# A nanobody against a DUF4440 domain-containing protein

Target sequence: MSLLEAERALQAAQRGGDVSALEELLHPRCVGVGPDGSVFSKDDDLEGYRSGLLQITRLEEESLDVQEDALSGVTRLVAAVDAIQGGTAVSARLTYTRLWVRAGESWRVLAATLAPASEPA

Starting nanobody (VHH) sequence: EVQLVESGGGLVQPGGSLRLSCAASGFTLLRSSISWVRQAPGKGLEWIGRISGRGITKYNPSLKSLVTISRDNSKNTLYLQMNSLRAEDTATYYCARLVFGIRGEYDIWGQGTTVTVSS

A model of the two together, with the target as the first chain:
């Protein structure tokens, strides 16, 4: 599996709320930083999908850069995202920066940040 | 109707201890992350810590030795135990539900409970 394929599989899993796919694509010790600087774990991330409190209704890839090395890689995604979050419709244009590590023949996200892409007006 | 209600605040002497409660209704704590946050008079919000739906706790490093978050699932209630209280711990204490998503924000807040540490 290429890193590009893994990145797009993650995007599809987010759009579908596919917890099983997310479990496989996220490293057990994954650490994320949200748009407000809050730090979250893999369990924190999955809890939103498991509970139904986070439902991604649109995730549109605007650009994607991929740097794949033998054992690690970086993806940088700019996406327009719509979601129902805690029962409220929300939208953001975000940059997802993800550090991936190889796990056998697959890839897992070890770290990620979410930041506003051109949010402030 | 989803709701969080804090209780257990009051006047306490320096060096004392206090346990605050946060009762949830309309949703289960077993599937939700809840933070304790405080606001001292004239100050901004300060994050104390959180407990996940699976019971994993995380704390503000500067407060970690002074506080403990726990949960009673049968009562759908979480607790904040505070020890060795000081005047600077005087604040209104809130519990708030956090959804990790595309915006980092709390979607439900309790009304707060006031703790006053005074000699």
């Amino acid at each position: 599996m290429s890193l590009l394929e893994a990145e797009r599989a993650l995007q599809a899993a987010q759009r579908g709320g596919d917890v099983s796919a997310l479990e496989e694509l996220l490293h057990p010790r994954c650490v994320g930083v949200g748009p407000d600087g809050s730090v979250f774990s893999k369990d924190d991330d999955l809890e939103g999908y498991r509970s139904g409190l986070l439902q991604i209704t649109r995730l549109e890839e605007e650009s994607l850069d991929v740097q794949e090395d033998a054992l690690s890689g970086v993806t940088r995604l700019v996406a327009a995202v719509d979601a129902i979050q805690g029962g409220t419709a929300v939208s953001a244009r975000l940059t997802y920066t993800r550090l991936w590590v190889r796990a056998g023949e697959s890839w897992r996200v070890l770290a990620a940040t979410l930041a506003p892409a051109s949010e402030p007006a | 109707e989803v709701q969080l209600v804090e209780s257990g605040g009051g006047l306490v002497q320096p060096g004392g201890s206090l346990r605050l409660s946060c009762a949830a209704s309309g949703f289960t704590l077993l599937r939700s992350s809840i933070s304790w946050v405080r606001q001292a008079p004239g100050k901004g919000l300060e994050w104390i810590g959180r407990i996940s739906g699976r019971g994993i706790t995380k704390y503000n490093p500067s407060l970690k030795s002074l506080v403990t978050i726990s949960r009673d699932n049968s009562k759908n209630t979480l607790y904040l135990q505070m020890n060795s209280l000081r005047a600077e711990d005087t604040a209104t204490y809130y519990c708030a539900r956090l959804v990790f998503g595309i915006r980092g924000e709390y979607d439900i807040w309790g009304q707060g409970t006031t703790v006053t540490v005074s000699s």

The site on this DUF4440 domain-containing protein spans a helix bearing Asp43, Asp44 and Glu47, strands bearing Phe40, Val81, Ala83, Gln85 and Val90, and nearby loops. Numbering runs sequentially along each chain and follows no antibody scheme.

All structures and outcomes here come from prediction, not measurement. Each variant is made from the running best, initially the starting nanobody, and compared with it.

## G104R

Gly104, in the binder's CDR3, only grazes target Pro35 and Asp36. Is arginine here predicted to bind better or worse?

Better, and G104R is carried forward. Arg104 forms a salt bridge with target Asp36 and rests against Ser38. These gains probably outweigh the loss of hydrogen bonds to target Val39 and Gln85 and a contact with Ser91.

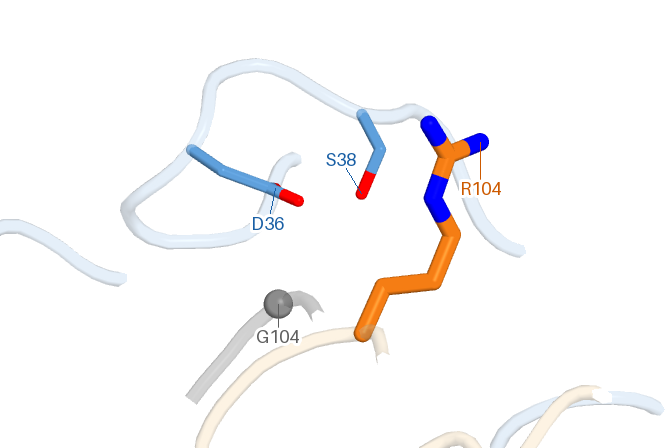
G104R is shown with the old residue in gray, the new in orange, and target Asp36 and Ser38 in blue. Only one of the repeated predictions is pictured each time, with dashes for its possible hydrogen bonds; the text counts only contacts that most of the models share.

## E105T

Glu105 in CDR3 lies against target Gln85. Does the threonine variant gain or lose affinity?

It gains predicted affinity and becomes the running best. Thr105 hydrogen-bonds to Gln85, although binder Ser32 loses its backbone bond to target Glu47. The new bond may help, as may shedding a negative charge near an acidic site.

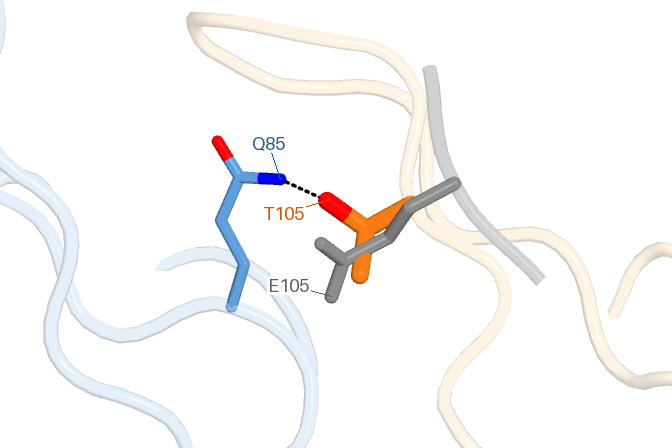
E105T is shown beside target Gln85.

## F100P

Phe100 in CDR3 sits against target Phe40 and Asp44. Is proline an improvement or a regression?

A large predicted regression, so Phe100 stays. The variant cannot be placed reliably on the target. Proline removes the aromatic ring and restricts the backbone, and either effect could unseat the loop.

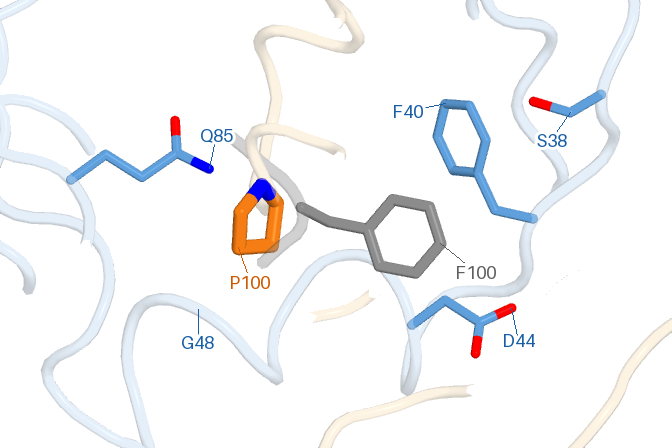
F100P is shown with target Ser38, Phe40, Asp44 and Gln85.

## S52Y

Ser52 in CDR2 hydrogen-bonds to target Asp43. Which way, if any, does tyrosine move predicted binding?

Sharply downward, and serine is kept. Tyr52 touches target Val39 and bonds to its backbone, but binder Ser33 loses its bonds to target Glu47, and binder Arg50 its salt bridge to target Asp44. The bulky ring seems to shift the nanobody along the helix.

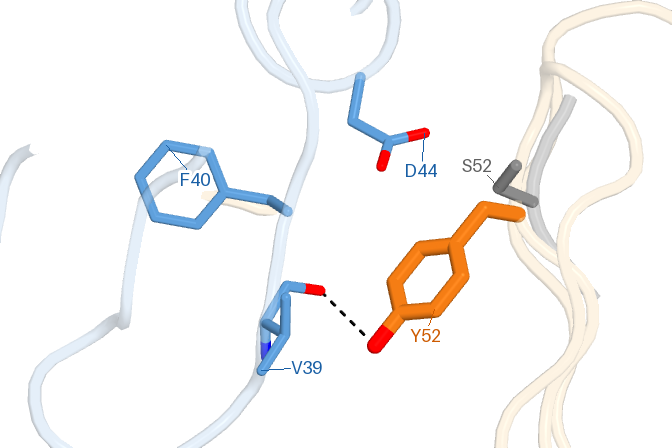
S52Y is shown with target Val39, Phe40 and Asp44, the earlier binder overlaid on the new pose.

## S32K

Ser32 in CDR1 makes only faint contact with target Glu47 and Leu53. Would you expect better or worse binding with lysine?

Predicted binding is far worse, so Ser32 remains. Lys32 leans on target Ser51 and Leu53 without forming a salt bridge to Glu47. The contacts do not explain so large a drop.

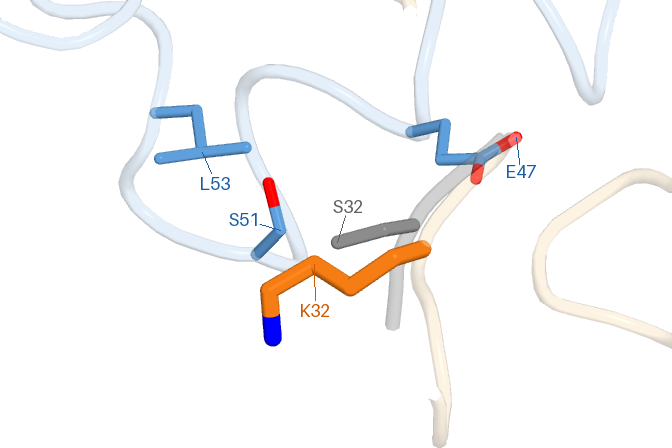
S32K is shown with target Glu47, Ser51 and Leu53.

## R31D+R104K

Arg31 in CDR1 touches target Ser51, while Arg104 in CDR3 meets target Ser38 and pairs with Asp36. With aspartate and lysine in their respective places, is affinity gained or lost?

Predicted affinity is gained, and both changes join the running best. Asp31 only brushes target Glu47 and Ser51, and Lys104 gives up the salt bridge but hydrogen-bonds to Ser38. Less positive charge near target Arg50 might help, though neither change is tested alone.

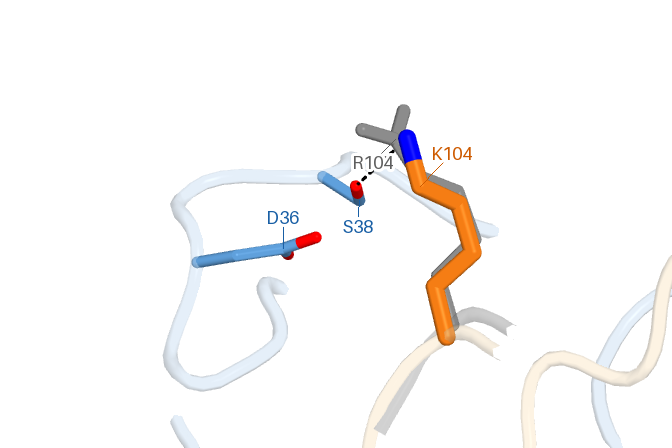
R104K is shown with target Asp36 and Ser38.

## D107Y

Asp107 in CDR3 hydrogen-bonds to the backbone of target Gly87. Does tyrosine bring an improvement or a regression?

A large regression is predicted, and Asp107 is retained. Tyr107 finds no lasting target contact. Target Glu47 now pairs with binder Arg97 and loses hydrogen bonds to binder Ser33 and Gly53. Aspartate may therefore both hold the target's loop and keep Arg97 in place.

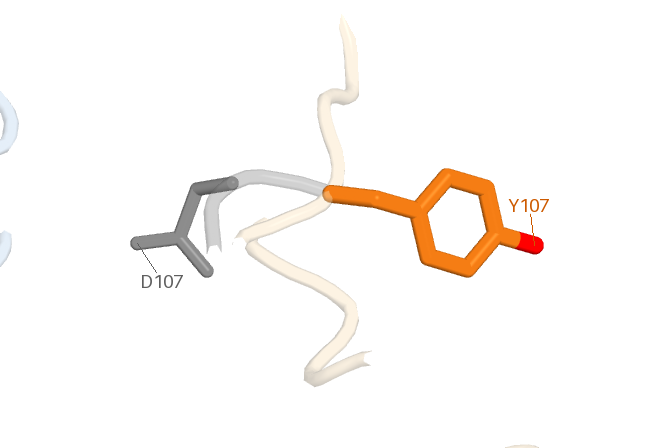
D107Y is shown with the earlier binder overlaid on the new pose and no target residue near enough to draw.

## G53R

Gly53 in CDR2 bonds through its backbone to target Glu47. In which direction does arginine take binding?

Steeply downward in the prediction, so glycine stays. No dependable binding arrangement emerges. Although arginine complements the helix's acidic residues in charge, a backbone this close probably leaves little room for it.

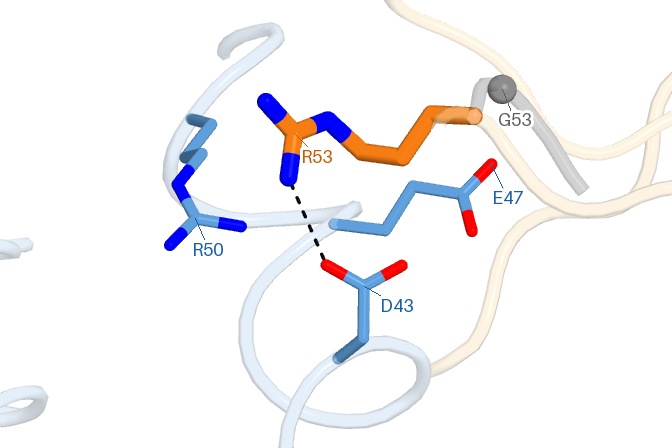
G53R is shown with target Asp43, Glu47 and Arg50.

## G101P

Gly101 in CDR3 skims target Leu54, Gln85 and Leu114. Is the proline variant predicted to bind better or worse?

Far worse, and it is set aside. Pro101 meets target Gly34, Pro35 and Phe40, while binder Val99 and Ser33 lose backbone bonds to target Gln85 and Glu47, respectively. The loop may need a shape or a close fit that glycine allows.

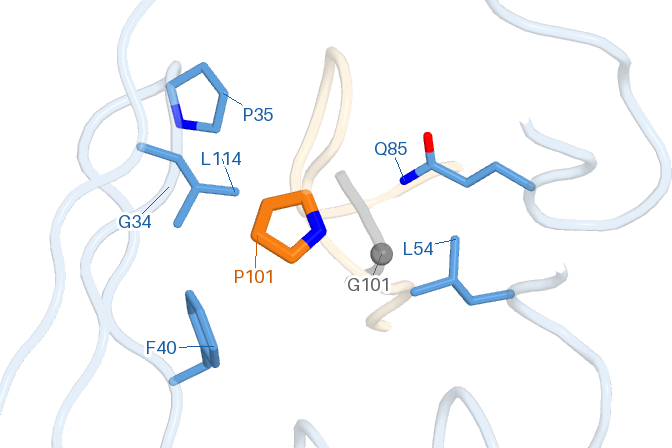
G101P is shown with target Gly34, Pro35, Phe40 and Gln85.

## Y106D

Tyr106 in CDR3 has no persistent contact with the target. Does aspartate here raise affinity, lower it or leave it alone?

It greatly lowers predicted affinity, so Tyr106 is kept. The binder's placement becomes uncertain. Direct contacts cannot explain this, but the ring may support CDR3 from within the nanobody.

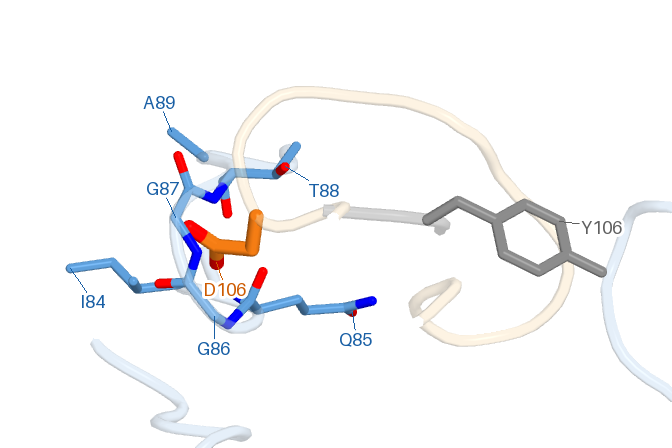
Y106D is overlaid on the earlier pose, beside target Ile84 through Ala89.

## I102F

Ile102 in CDR3 nestles among target Val81, Ala83, Val90 and Ser91, and its backbone bonds to Gln85. Is phenylalanine a step forward or back?

A long step back in predicted binding, leaving Ile102 in place. Phe102 keeps most of these contacts and reaches target Leu94. However, binder Val99 loses its backbone bond to Gln85, and binder Arg103 its contact with Val90. The larger ring probably displaces its neighbours, suggesting that shape matters alongside hydrophobicity.

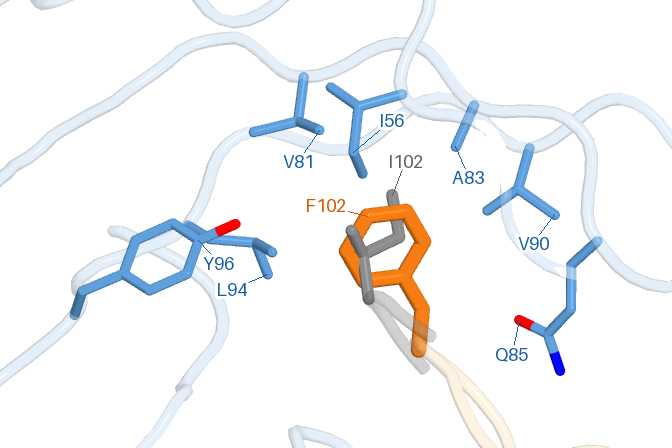
I102F is shown with target Val81, Ala83, Gln85, Val90 and Leu94.

## D31F+I102G

Asp31 in CDR1 lightly touches target Glu47 and Ser51, while Ile102 in CDR3 covers the target's hydrophobic patch around Val90. Do phenylalanine at 31 and glycine at 102 add affinity or cost it?

They cost much predicted affinity, and neither is kept. The complex has no well-defined arrangement. Stripping the side chain from the patch is a plausible cause, but Phe31 could also contribute.

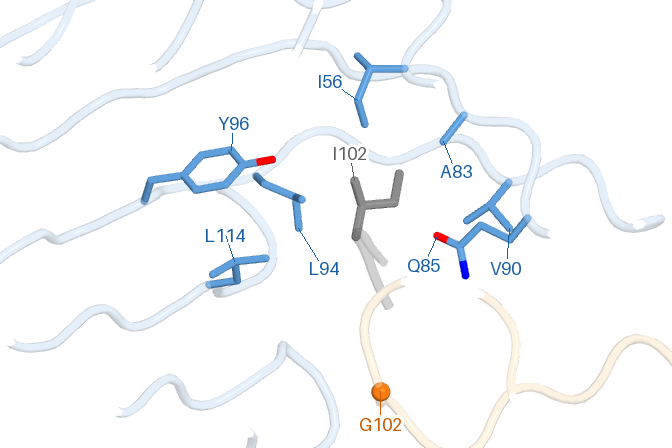
I102G is overlaid on the earlier pose, with target Ala83, Gln85, Val90 and Leu94.

## R54I+F100M

Arg54 in CDR2 forms a salt bridge with target Asp43, close to the like charge of target Arg50. Phe100 in CDR3 contacts target Phe40 and Asp44. Are isoleucine at 54 and methionine at 100 an improvement or a regression?

A large predicted regression, so the running best stands. No reliable placement is found. Losing the salt bridge, the aromatic ring or both may outweigh any relief from charge repulsion.

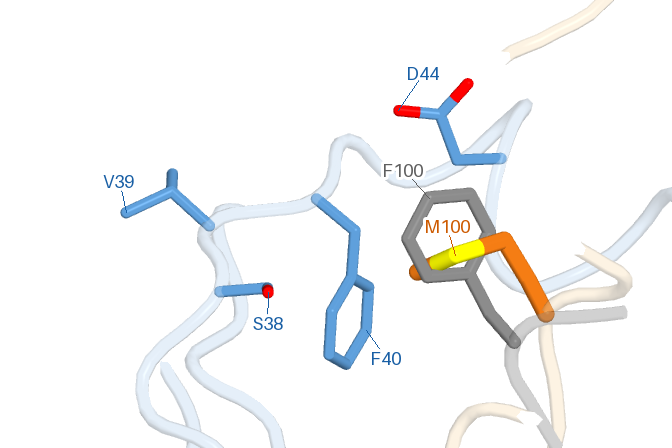
F100M is shown with target Ser38, Val39, Phe40 and Asp44.

## Y106Q+D107N

In CDR3, Tyr106 lacks a stable target contact, and Asp107 bonds to the backbone of target Gly87. Where does binding go with glutamine at 106 and asparagine at 107?

Predicted binding falls steeply, and both changes are dropped. How this variant would sit is unclear. Asparagine can still accept a hydrogen bond, so the missing charge or ring may matter, but the pair cannot separate them.

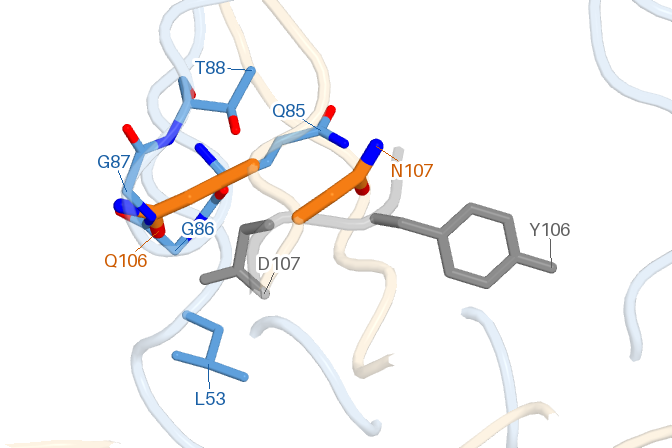
Y106Q+D107N is overlaid on the earlier pose, with target Leu53 and Gln85 through Thr88.

## D107R

Binder Asp107, the partner of target Gly87, now becomes arginine. Is binding expected to be better or worse?

Far worse, so aspartate remains. The variant has no trustworthy placement. Arginine is longer, opposite in charge and unable to accept hydrogen bonds through its side chain, so it probably cannot fill aspartate's role.

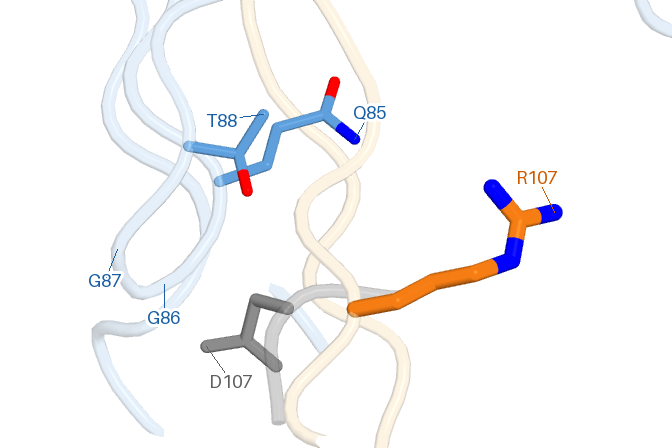
D107R is overlaid on the earlier pose, beside target Gln85 through Thr88.

## R50K+G101I

Binder Arg50 in CDR2 forms a salt bridge with target Asp44, and Gly101 in CDR3 just reaches target Leu54, Gln85 and Leu114. With lysine at 50 and isoleucine at 101, does the nanobody gain or lose affinity?

It suffers a large predicted loss, and neither change is adopted. The bound arrangement is uncertain. Lysine keeps the charge but alters its reach, while isoleucine may crowd or reshape the loop, so either could be responsible.

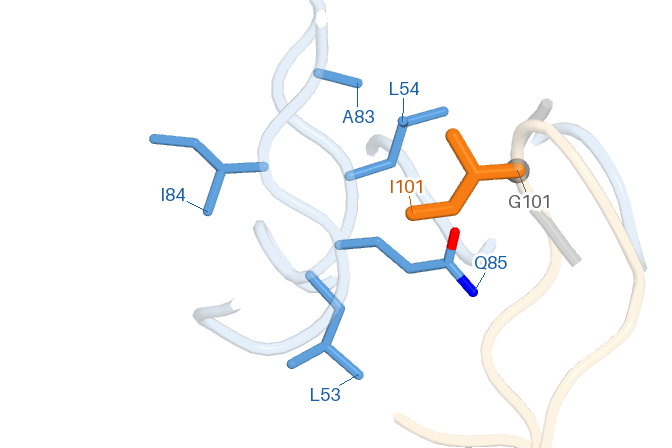
G101I is shown with target Leu53, Leu54, Ala83 and Gln85.

## The overall best and what the target wants

The best design carries R31D+G104K+E105T. It ranks far above the start in predicted binding, and its interface is modelled with confidence.

Final sequence: EVQLVESGGGLVQPGGSLRLSCAASGFTLLDSSISWVRQAPGKGLEWIGRISGRGITKYNPSLKSLVTISRDNSKNTLYLQMNSLRAEDTATYYCARLVFGIRKTYDIWGQGTTVTVSS

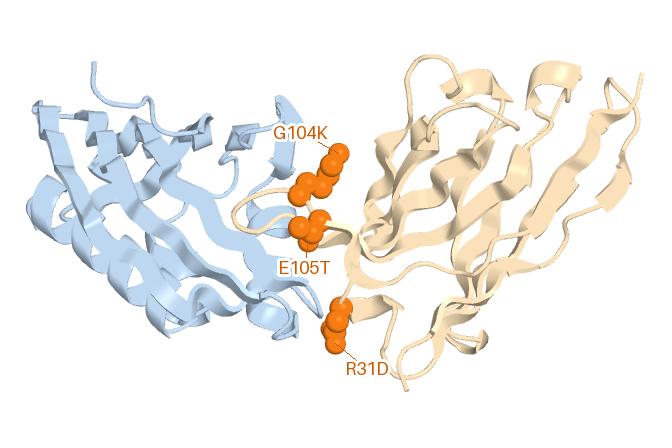
The final complex shows the target in pale blue and the binder in pale orange, with the R31D+G104K+E105T side chains as orange spheres.

Against the target's acidic helix, the predictions favor polar and positive partners: binder Ser33 and the Gly53 backbone for Glu47, binder Arg50 for Asp44, and binder Arg54 for Asp43. Nearby binder positions 32, 52 and 53 fare better small.

In CDR3, they favor aromatic Phe100 against target Phe40 and branched Ile102 on target Val81, Ala83 and Val90. Target Gln85 is a hub, bonded by the backbones of binder Val99, Ile102 and Arg103 and by the small, polar Thr105. Binder position 104 suits a long, positive side chain reaching target Ser38, with lysine favored when accompanied by Asp31. Position 107 suits aspartate, bonded to target Gly87.

The predictions argue against proline at binder positions 100 and 101, a bulkier ring at 102, and replacing Asp107. They also favor keeping binder Tyr106, even though it has no lasting contact with the target.